The target is bacterial dihydrofolate reductase.

Target sequence: MLVSIIVAMAKNRVIGRKGELPWHLPSDLQRFKQLTMGHTLVMGRRTFESIGRVLPGRRTIVLSRDPDYSAADCAVATNIKTALQLASPAEELFICGGADIYRQTLPLVEKIYLTELDVEIEGDRHFPTVSSREFEIIQTLQIEDKLNYRFSILQRCA

Starting binder sequence: MKIKARRDKDGNILAKVKADDGKKFRAVYNPEGHLTFETTEPFPTSYIHRQRKKIRKFLREKGFIQ

All structures and binding effects here are model predictions, and experiments might show something different.

## Round 1: F37W

Binder residue F37, on strand 4, forms backbone hydrogen bonds with target I138 and T140 and rests against target Q139. The mutation F37W is predicted to be strongly deleterious, so the starting sequence remains the working design. The variant cannot be placed reliably on the target, perhaps because the larger indole ring does not fit beside the paired strands.

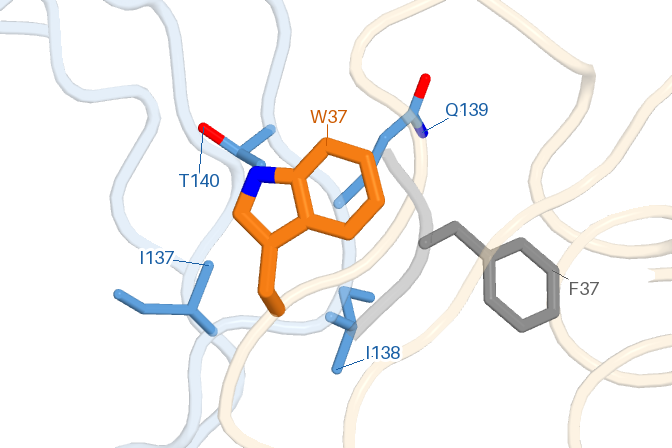
F37W overlaid on the earlier pose, with the old side chain in gray, the new one in orange and target I137, I138, Q139 and T140 in blue. Dashes in these pictures mark polar contacts in a single prediction; the text goes by what most predictions agree on, which may be fewer bonds.

## Round 2: F37I

F37I replaces the same strand-pairing phenylalanine with a smaller, β-branched residue. The variant is superior by the score and becomes the working design. I37 keeps the backbone bonds. Neither it nor binder T39 now packs against target Q139, while binder R52 gains contact with target I138. Isoleucine's preference for β-strands may steady the pairing.

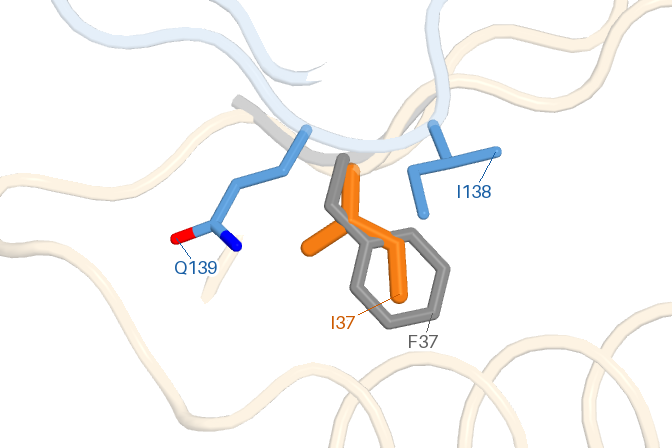
F37I beside target I138 and Q139.

## Round 3: E32F

In a binder loop, E32 hydrogen-bonds to target S132. Changing it to phenylalanine, E32F, is expected to hurt and is not kept. F32 makes no lasting contact with the target, probably because its ring cannot replace the carboxylate as a hydrogen-bond acceptor.

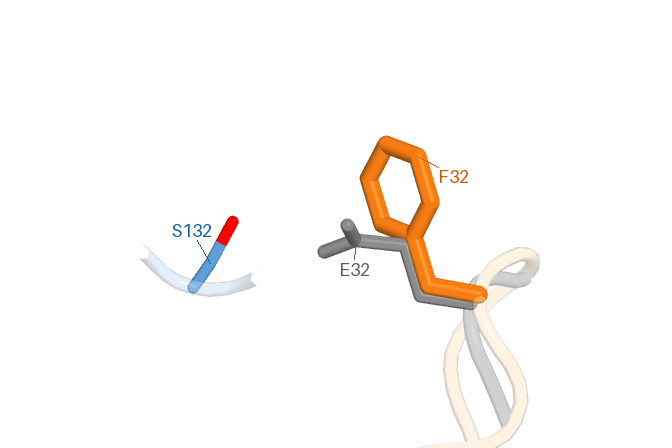
E32F near target S132.

## Round 4: I48K

I48, on binder helix 1, lies against target I138 and Q139. With I48K, the design is far inferior by the score, and isoleucine stays. No dependable bound structure emerges. A likely cause is the cost of partly burying a charge against the nonpolar side chain of target I138.

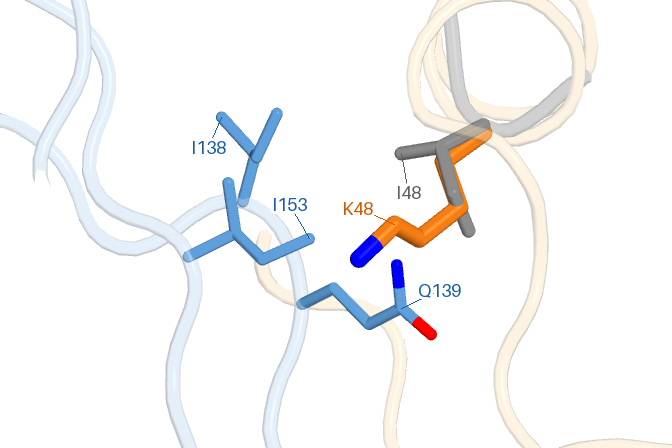
I48K superimposed on the earlier pose, with target I138, Q139 and I153.

## Round 5: I37P

I37P alters the binder residue whose backbone pairs with target I138 and T140. The mutation is predicted to be highly deleterious and is discarded. The binding arrangement becomes uncertain, but chemistry suggests a reason: proline has no amide hydrogen to donate, and its ring restricts the backbone in a way that suits β-pairing poorly.

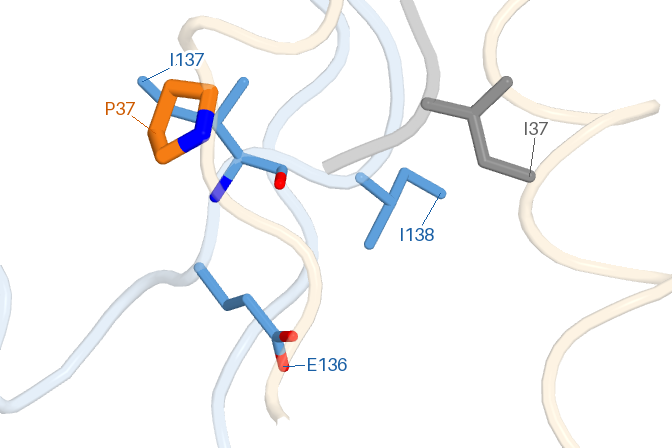
I37P laid onto the earlier pose, alongside target E136, I137 and I138.

## Round 6: I48T

I48T puts a smaller, polar residue where the binder helix meets target I138 and Q139. Its predicted effect is neutral, and the working design keeps I48. T48 still touches I138 and hydrogen-bonds to Q139, and binder T39 regains its packing against Q139. These gains may offset the loss of nonpolar surface.

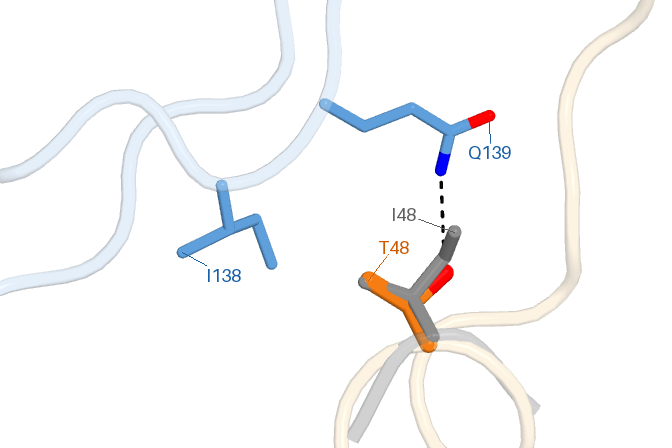
I48T with target I138 and Q139.

## Round 7: R52A

R52, also on binder helix 1, forms a salt bridge with target E136 and leans on target I138. The truncation R52A is expected to hurt badly and is rejected. The model finds no convincing complex, plausibly because a methyl group supplies neither the charge nor the reach of arginine.

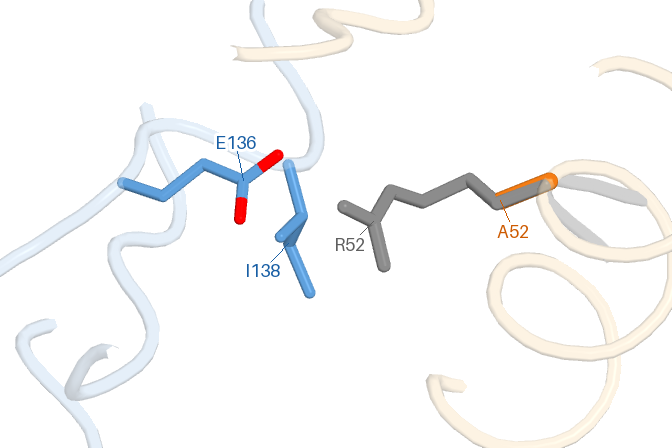
R52A overlaid on the earlier pose, with target E136 and I138.

## Round 8: E32D

E32D keeps the charge of the binder glutamate that hydrogen-bonds to target S132 but shortens it by one methylene. The result is far inferior by the score, so E32 remains. There is no reliable structure to inspect. Aspartate may fall short of S132, although that alone would not explain why it fares worse than phenylalanine.

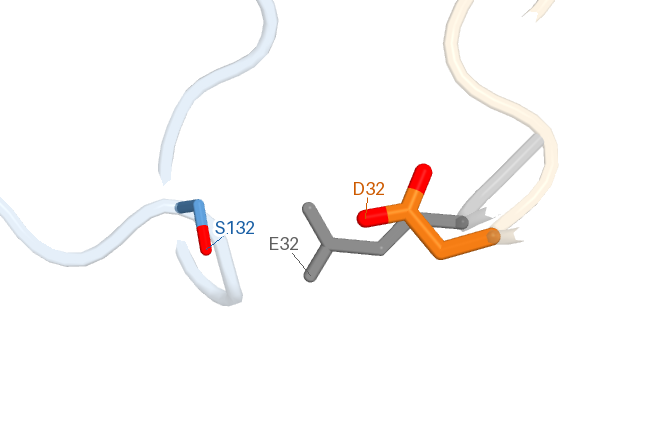
E32D superimposed on the earlier pose, near target S132.

## Round 9: E38M

On binder strand 4, E38 sits against target T140. E38M, which removes the charge but keeps a long side chain, is predicted to be neutral and is not carried forward. M38 makes the same contact, suggesting that this packing does not depend on the carboxylate.

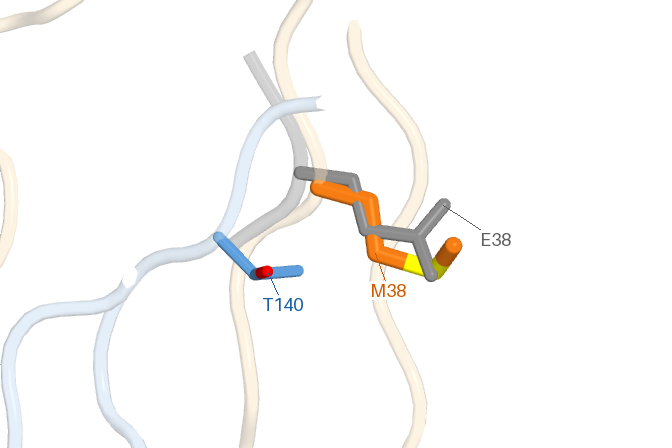
E38M beside target T140.

## Round 10: E41V

Binder loop residue E41 only grazes target Q139 and L141. The mutation E41V is expected to help, and it joins F37I in the working design. V41 touches the same residues just as lightly, so the contacts do not explain the gain. One possibility is that valine restricts the loop to a favorable shape.

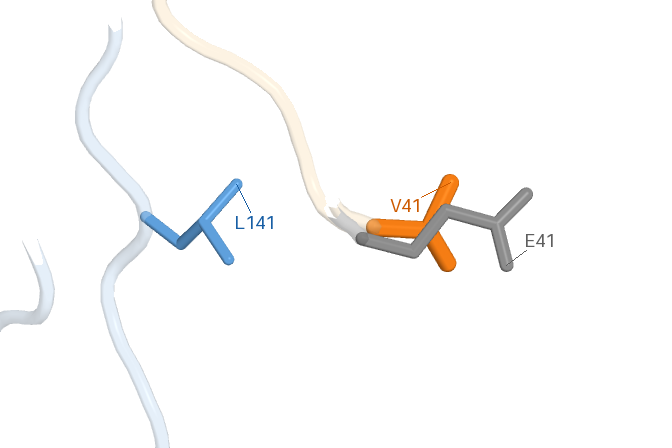
E41V near target L141.

## Round 11: F43S

F43, in the same binder loop, hydrogen-bonds through its backbone to target Q139. F43S is predicted to be deleterious, and phenylalanine is retained. S43 preserves the bond, so the cause seems to lie elsewhere, perhaps in support that the ring gives to the binder's own fold.

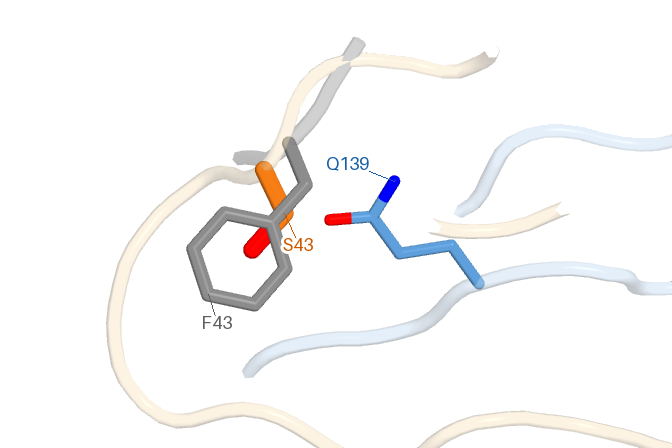
F43S with target Q139.

## Round 12: I48V

I48V trims one carbon from the binder side chain that meets target I138 and Q139. The variant is about equal by the score, leaving the working design unchanged. V48 keeps both contacts. Together with the threonine and lysine results, this suggests that the site accepts compact, uncharged residues more readily than a long, charged one.

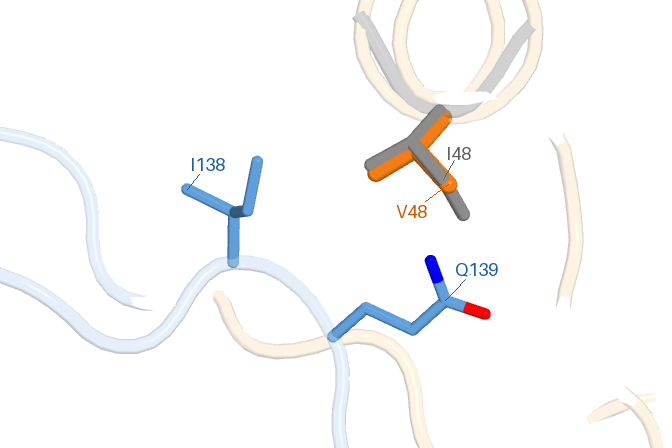
I48V against target I138 and Q139.

## Round 13: R52F

R52F substitutes an aromatic ring for the binder arginine that pairs with target E136 and contacts target I138. The change is expected to hurt greatly and is dropped. F52 still packs against I138, but the salt bridge is gone, and binder H34 loses both its hydrogen bond and its packing with target S132. Nonpolar bulk apparently cannot stand in for the charge pair.

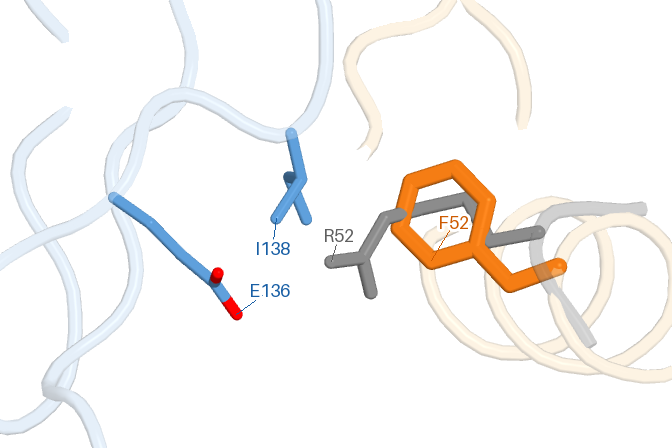
R52F with target E136 and I138.

## Round 14: H34R

H34, on binder strand 4, hydrogen-bonds to the backbone of target S132 and nestles against both that residue and target E136. H34R is predicted to be strongly deleterious, so histidine stays. R34 retains the hydrogen bond and the E136 contact but no longer packs against S132, and binder E32 loses its bond to that serine. The longer side chain probably disturbs a closely fitted polar cluster.

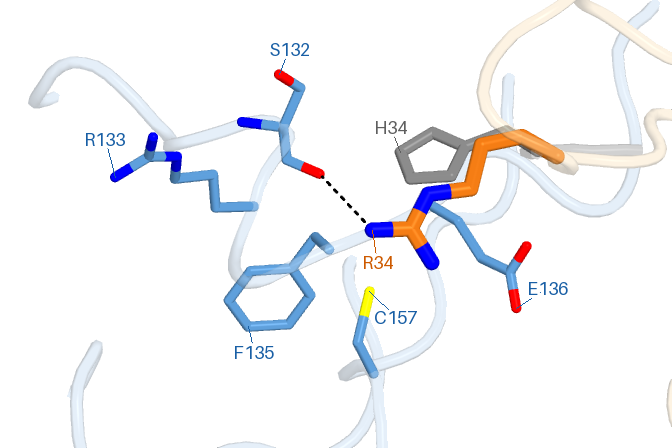
H34R among target S132, R133, F135, E136 and C157.

## Round 15: R52A

R52A is now made in the working design that carries V41, again removing the binder side chain that engages target E136 and I138. The variant is inferior by the score, though less severely than in round 7, and is set aside. This time a complex can be modelled, and A52 has no persistent contact with the target. That supports the inference that arginine's reach and charge matter.

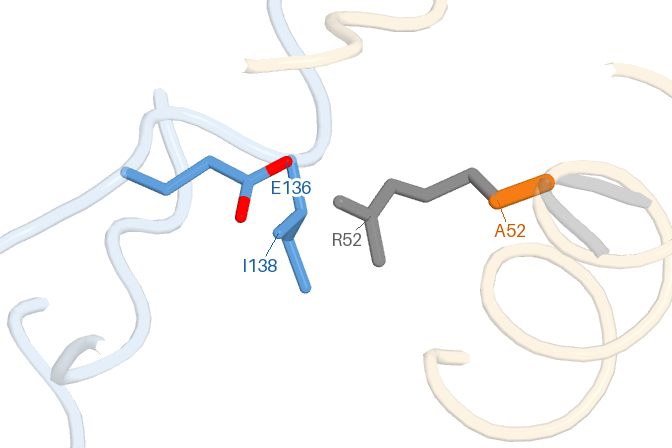
R52A beside target E136 and I138.

## Round 16: P42L

Binder loop residue P42 rests on target L141. P42L is predicted to be highly beneficial and enters the working design. L42 keeps the L141 contact and also reaches target L35, on a helix, and target F151 and I153, on a strand. These side chains form a hydrophobic patch, and shielding it from water is the likely source of the gain. Releasing proline's backbone constraint may also contribute.

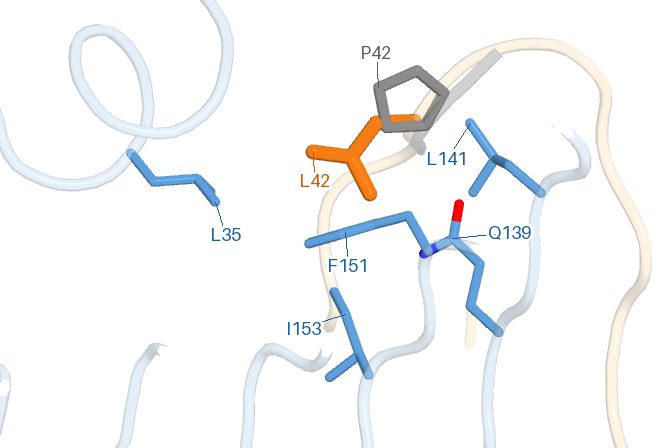
P42L with target L35, Q139, L141, F151 and I153.

## The resulting design

The best design carries F37I, E41V and P42L, and it is far superior to the start by the score.

Final binder sequence: MKIKARRDKDGNILAKVKADDGKKFRAVYNPEGHLTIETTVLFPTSYIHRQRKKIRKFLREKGFIQ

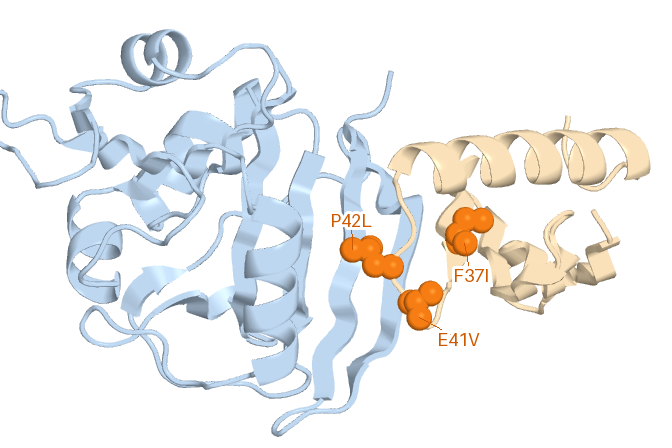
The whole final complex, with the target in pale blue, the binder in pale orange and the side chains changed by F37I, E41V and P42L as orange spheres.

## What the target wants from a binder

The predictions favor a binder that pairs with the target's strand, using the backbone of binder positions 37 and 39 to hold target I138 and T140. Binder T36 and T39 add hydrogen bonds to target I137 and Q139, respectively, and binder T45 bonds to target K111. Isoleucine is the best residue tried at position 37, where tryptophan and proline are to be avoided.

In the following binder loop, the largest predicted gain comes from leucine at 42, which covers target L35, L141, F151 and I153. Valine is preferred to glutamate at 41, and phenylalanine to serine at 43, although target contacts explain neither preference.

The polar contacts tolerate none of the changes tried. The predictions favor arginine at binder position 52, opposite target E136, which also forms a salt bridge with binder R56 in the final model. They also favor keeping binder E32 and H34 against target S132, where even the conservative E32D is expected to be costly. There is more freedom at binder position 38, which accepts methionine, and at 48, which accepts valine or threonine but not lysine.